# Designing a nanobody against an Lrp/AsnC family regulator

The target is a bacterial transcriptional regulator of the Lrp/AsnC family, possibly a single domain of the full protein.

Target sequence: MTVQAYILIQTDVGKAADVAKAIAALKGVTQSEDVTGPYDVIVRAEARSVDELGRLVIAEVQALEGISRTLTCPVVHI

The binder is a 112-residue nanobody with this starting sequence: EVQLVESGGGLVQAGGSLRLSCVASGITVSTAVLAWYRQPPGNERDWVATIYRTVTGYADSVKGRFTVSRDNAKNTLYLQMNSLEPEDTATYYCWDYDRRIWGQGTLVTVSS

Predicted complex (target, then binder):
């Protein structure tokens, strides 16, 4: 059983493509695409637990230079 | 043939410094997504640092002490490790995301 989330990312100007590629390399990231709109990169990630997903976001995603904001949207399975 | 070869590991006293190298063959370091990982004895591999173009990132446990860099002319990735602590003892690996390959690893031992 895995936990999934989408992570909406705002980057510094001109950094979206590079940030998207760098994030794609992180363990647990299944998709990473630069996009248009109010956010610059949309990431899909999965992990074995909510704690592991949180560590990915805080310890790895947010550790990358060029990211200004993140919003994590856990996937709901009803 | 595609290959990553780490070197520069060894025994160092706490507070010391060490620079690791990862020489790439068949991979262009300037355009690759490259990372350093480390595996402490008896544990899983932990992320240390990433470099891709202008983007770098560091694990909290090494931020401010370790610096990832590259020399495009030598096609080599570096990890400068300062203020080493016994908890930094591990086998250090370089990783290429696009090709999903690891180097063989280089052992770093930090004594108190």
């Amino acid at each position: 059983m895995t936990v999934q989330a989408y992570i909406l990312i705002q980057t510094d100007v001109g950094k979206a493509a590079d940030v998207a590629k760098a994030i794609a390399a992180l363990k647990g990231v299944t998709q990473s695409e630069d996009v248009t709109g109010p956010y610059d990169v949309i990431v899909r990630a999965e992990a074995r637990s909510v704690d592991e997903l949180g560590r990915l976001v805080i310890a790895e995603v947010q550790a990358l230079e060029g990211i200004s904001r993140t919003l994590t949207c856990p996937v709901v399975h009803i | 043939e595609v290959q990553l070869v780490e070197s520069g590991g060894g025994l160092v006293q706490a507070g010391g410094s060490l620079r690791l190298s990862c020489v790439a063959s068949g991979i262009t370091v300037s355009t690759a997504v490259l990372a350093w990982y480390r595996q402490p004895p008896g544990n899983e591999r932990d992320w240390v640092a990433t470099i891709y173009r202008t983007v770098t990132g560091y694990a909290d446990s090494v931020k401010g002490r370790f610096t990832v860099s590259r020399d495009n002319a030598k096609n080599t990735l570096y990890l400068q490790m300062n203020s080493l602590e016994p908890e930094d003892t591990a086998t250090y690996y370089c990783w290429d995301y696009d090709r999903r390959i690891w180097g063989q690893g280089t052992l770093v031992t930090v004594s108190s």

Numbering runs sequentially along each chain, without an antibody scheme. All structures and binding effects here are computed, and none has been measured.

The site spans two helical stretches of the target and their adjoining loops. One stretch presents the charged K15, D18 and K21 beside the small, nonpolar V19, A22, A24 and A25. The other presents E60 and A63, followed by L64 and E65 in a loop. The nanobody starts out meeting this surface mainly through CDR2, with contacts from CDR1, CDR3 and framework residue W47. Each variant is made from the running best and compared with it.

## V33K

Does V33K, in CDR1, affect how the binder holds the target? It seems to: predicted binding weakens sharply.

The binder's valine rests against target K21 and A25. With lysine there, no reliable bound arrangement emerges. A long, charged side chain probably fits poorly against an alanine and another lysine. The starting design stays.

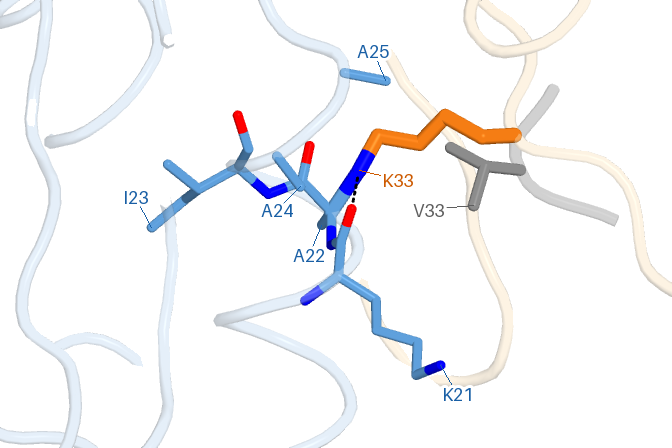
V33K beside target K21, A22 and A25, with the old side chain in gray, the new one in orange and target residues in blue. Throughout, dashed lines are the polar contacts of just the one model drawn; the discussion ignores those that don't recur across predictions.

## V55I

How would V55I, in CDR2, change the interaction? By prediction, it would make little difference.

Valine lies against target D18, V19, A22 and L64. Isoleucine keeps the first three contacts but not the one with L64. Both side chains are branched and hydrophobic, which may explain the tolerance. Valine is retained.

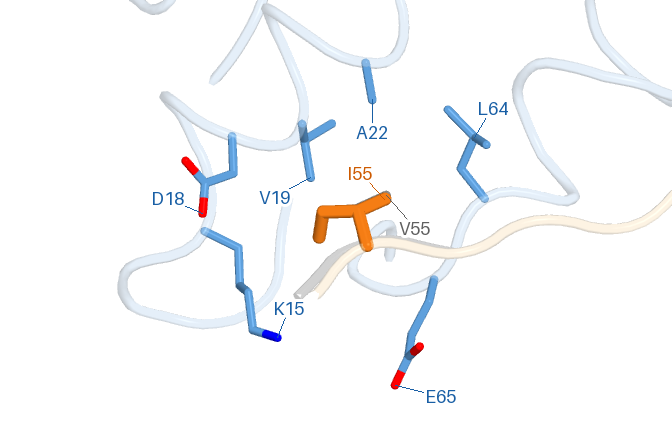
V55I among target D18, V19, A22 and L64.

## V33E

If we make V33E, do we lose affinity? Yes, predicted affinity falls steeply.

Glutamate might seem a natural partner for target K21, yet valine's contacts with K21 and A25 give way to a complex that cannot be modelled with confidence. Since both charges fare badly, this position seems to need something compact and nonpolar. The change is dropped.

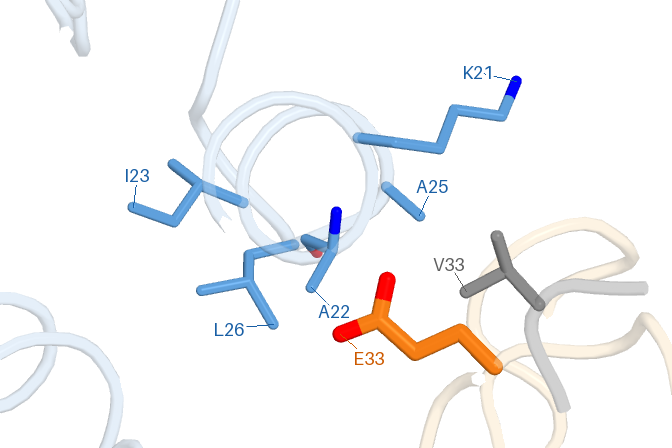
V33E near target K21, A22 and A25.

## Y58V

Is binding tighter or looser after Y58V, in CDR2? Tighter, according to the prediction.

Tyrosine only grazes target A59 and A63, and valine grazes A63 alone. Elsewhere, binder Y97 gains a contact with target K21 and loses its hydrogen bond to the A24 backbone. These small shifts do not clearly explain the gain. This variant becomes the running best.

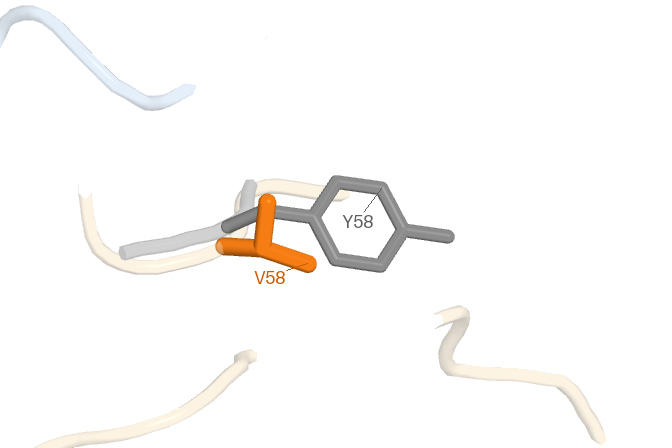
Y58V, with no target residue close enough to be drawn.

## V55K

Is V55K harmful or helpful? Very harmful to predicted binding, apparently.

In the running best, this valine contacts target D18, V19 and A22. Lysine could in principle pair with D18, but the variant has no dependable docked structure. Given that isoleucine is tolerated, the likely problem is a charge pushed against the nonpolar V19 and A22. Valine stays.

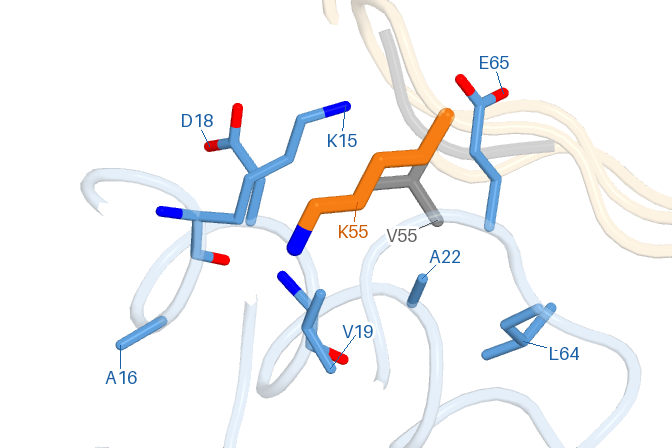
V55K laid onto the earlier design's pose, near target D18, V19, A22 and L64.

## G57N

Does G57N, in CDR2, matter for binding? It seems to: predicted binding becomes far weaker.

Glycine lightly brushes target A63 and L64, whereas the asparagine variant cannot be placed confidently on the target. There may be no room for a side chain, or the backbone may need glycine's flexibility. Glycine is kept.

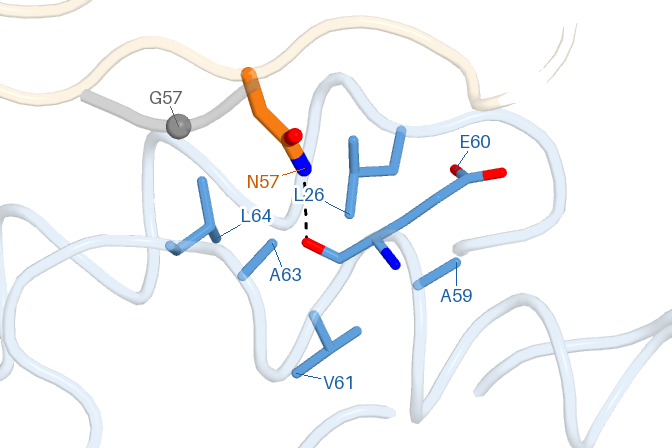
G57N near target L26, A63 and L64.

## V58L

What would V58L do to the interaction? It likely wouldn't change the predicted binding.

Leucine, like valine, only skims target A63. At the edge of the interface, one aliphatic side chain seems about as good as the other. The running best keeps V58.

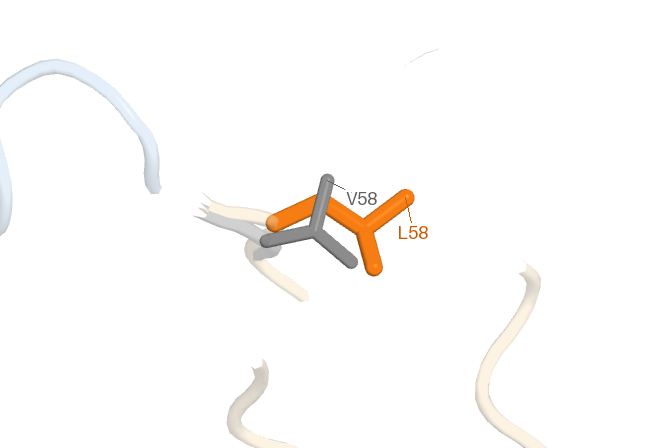
V58L, with no target residue near enough to appear.

## R53G

Do we give up affinity with R53G, in CDR2? Yes, predicted affinity falls.

Arginine lies against target D18 and forms a salt bridge with it, while glycine hardly reaches it. The binder's neighboring T54 gains hydrogen bonds to D18, but these apparently cannot replace the charge pair and its packing. Arginine stays.

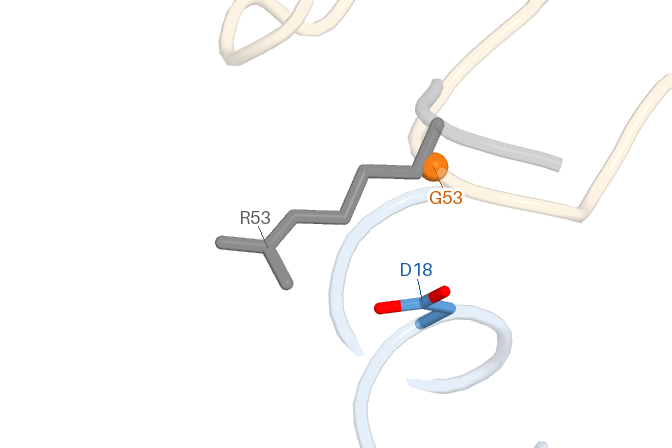
R53G beside target D18.

## Y97V

Tighter or looser after Y97V, in CDR3? Much tighter, in the computed complex.

Tyrosine contacts target K21, A24 and A25, and valine keeps just the two alanines. Meanwhile the binder's framework engages further: Y37 hydrogen bonds to the backbone of target K27, E44 forms a salt bridge with target R48, and W47 meets target L64. The smaller side chain may let the nanobody settle closer. This variant is the new running best, carrying Y58V and Y97V.

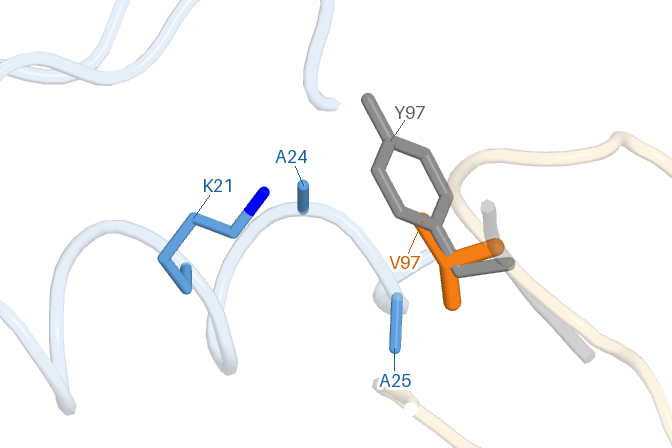
Y97V facing target K21, A24 and A25.

## A35T

Does A35T, in CDR1, help or harm? It appears to harm predicted binding greatly.

Alanine and threonine both make only slight contact with target A25, but binder T50 loses its own packing against A25. The added bulk may disturb a close fit, although the contacts show little to match so large a drop. Alanine is retained.

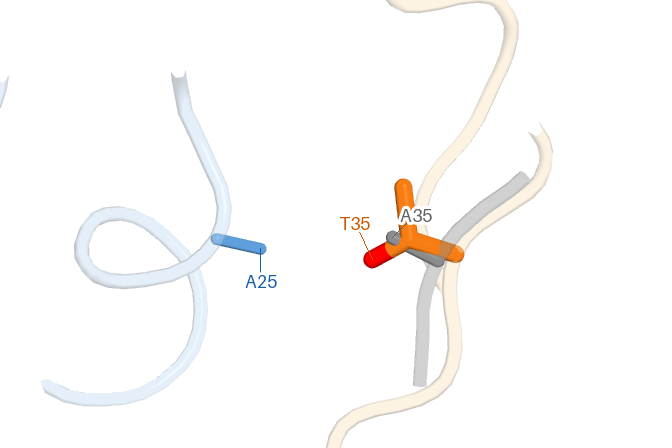
A35T beside target A25.

## V33Y

Does V33Y alter binding? It seems to: the prediction is much weaker.

Valine now contacts only target K21. Tyrosine instead lies against A22 and A25 and hydrogen bonds to the A22 backbone, while binder V55 gains a contact with target L64. However, binder Y37 loses its hydrogen bonds to the backbone of target A25 and K27, and binder E44 loses a salt bridge with K27. The ring may prop the framework away. Like lysine and glutamate, it is larger than valine, and it too is discarded.

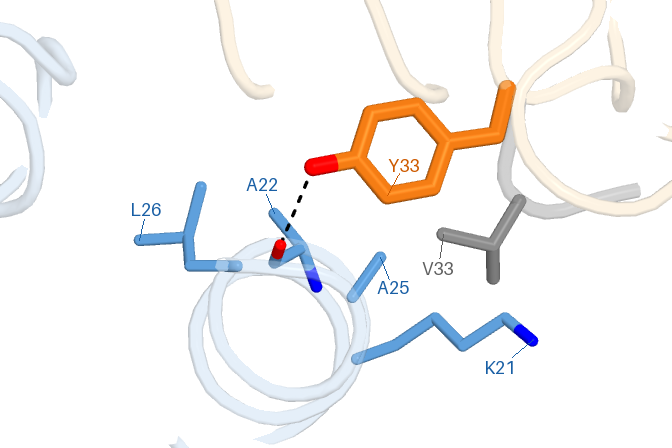
V33Y near target K21, A22, A25 and L26.

## A59Y

How would A59Y, in the binder's CDR2, change the interaction? It would strengthen it, the prediction suggests.

The binder's alanine makes glancing contact with the target's own A59. Tyrosine rests on both target A59 and E60. A broad ring plausibly covers helix surface that a methyl group cannot reach. The change joins Y58V and Y97V in the running best.

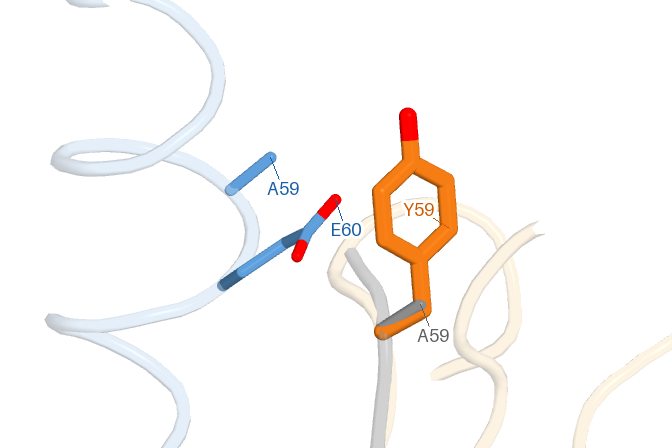
Binder change A59Y against target A59 and E60.

## Y52I

If we make Y52I, in CDR2, does affinity suffer? Yes, predicted affinity drops heavily.

Tyrosine spans target D18, K21 and A22. With isoleucine, no trustworthy binding position is found. Hydrophobicity alone seems insufficient, perhaps because a flat ring is needed to bridge these helix residues. Tyrosine stays.

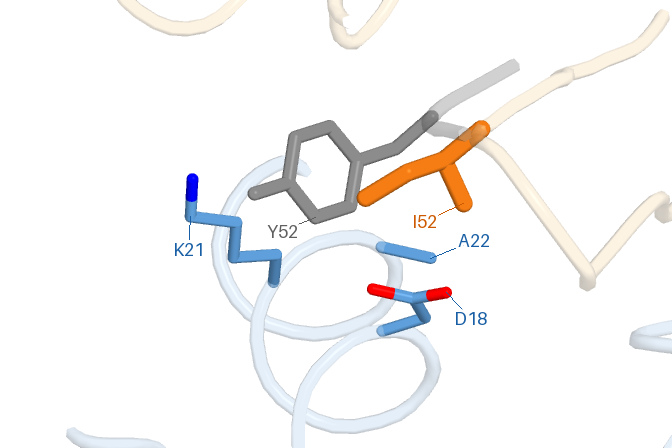
Y52I beside target D18, K21 and A22.

## V33Y with A59Y in place

Is binding tighter or looser when V33Y is made on the updated running best? Far looser, by prediction.

Tyrosine keeps valine's contact with target K21, adds A22 and A25, and hydrogen bonds to the A22 backbone. Binder T54 also gains a hydrogen bond to target D18. Yet binder Y37 again loses both backbone hydrogen bonds, along with its packing on target K27. The repeat suggests that bulk here costs more at the framework than it earns locally. Valine remains.

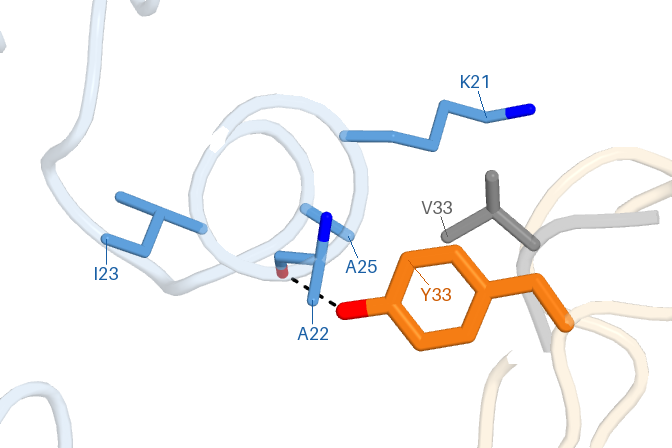
V33Y beside target K21, A22, I23 and A25.

## T50M

Is T50M, in CDR2, helpful or harmful? Strongly harmful, as modelled.

Threonine sits against target A22 and A25. Methionine keeps A22 but trades A25 for L64, and binder Y37 loses its backbone hydrogen bonds to target A25 and K27 and its packing on K27. A longer side chain over these alanines probably holds the partners apart. Threonine is kept.

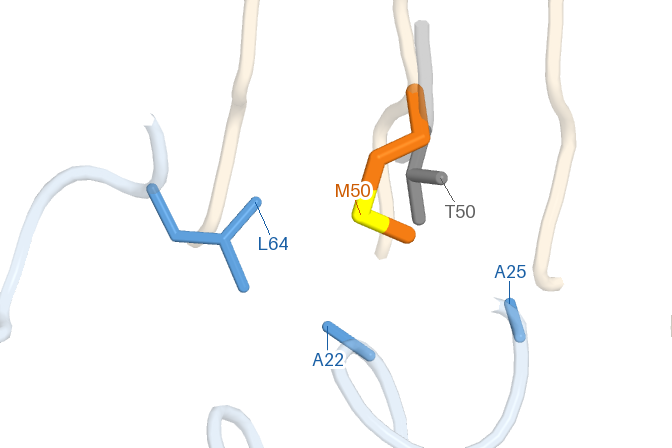
T50M among target A22, A25 and L64.

## Y52R

Does Y52R affect the binder's grip? It seems to: predicted binding weakens greatly.

Arginine keeps tyrosine's contacts with target D18, K21 and A22 and adds a salt bridge to D18. But binder D98 loses its salt bridge with K21, binder V55 leaves A22, and binder Y37 no longer rests on target K27. Together with the isoleucine result, this suggests that the ring's shape supports the surrounding fit. The change is not kept.

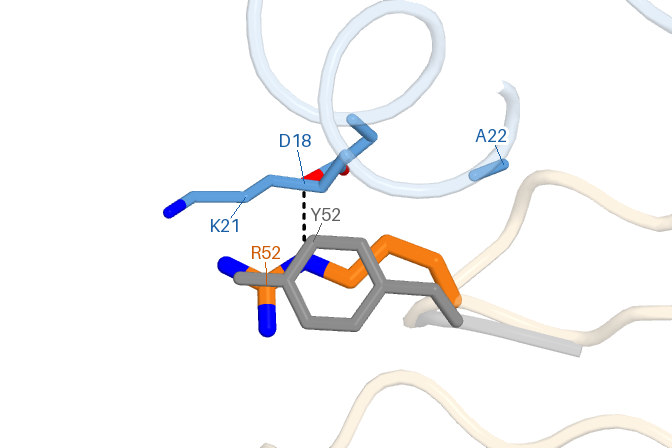
Y52R beside target D18, K21 and A22.

## The resulting design

The overall best carries Y58V, A59Y and Y97V. Its interface is confidently modelled, and it is predicted to bind far better than the start.

Final sequence: EVQLVESGGGLVQAGGSLRLSCVASGITVSTAVLAWYRQPPGNERDWVATIYRTVTGVYDSVKGRFTVSRDNAKNTLYLQMNSLEPEDTATYYCWDVDRRIWGQGTLVTVSS

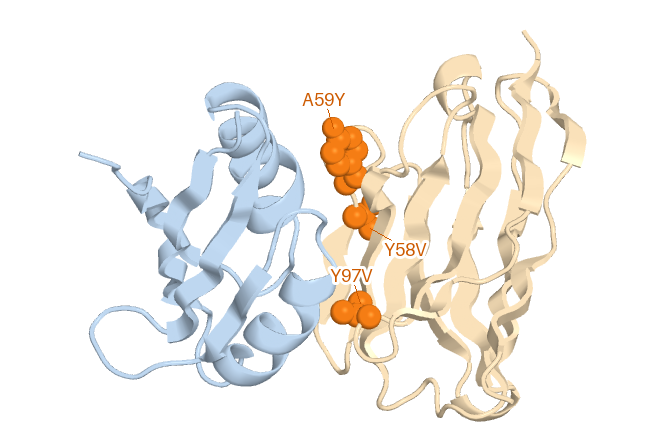
The whole final complex, with the target in pale blue, the binder in pale orange and side chains that differ from the start as orange spheres.

## What this target wants

The predictions favor compact side chains around the target's alanine patch at A22, A24 and A25: binder V33, A35, T50 and V97. They also favor valine or isoleucine at binder position 55, over target V19, and glycine at 57. Aromatic rings suit position 52, across target D18, K21 and A22, and position 59, over target A59 and E60. Valine or leucine serves at the peripheral position 58.

Polar contacts surround this core. Binder R53 pairs with target D18 and D98 with K21, while T54 and T56 hydrogen bond to target K15 and E65. The framework contributes too: binder Y37 hydrogen bonds to the backbone of target A25 and K27, E44 and D46 pair with K27, E44 also reaches R48, and W47 covers target L26, E60, A63 and L64. Of these residues, only R53 is tested by a change.

The predictions argue against charge at binder positions 33 and 55, added bulk at 33, 35, 50 and 57, and giving up Y52 or R53. A new hydrogen bond or salt bridge appears to be a poor trade when it unsettles the wider interface, especially Y37's hold on the target loop.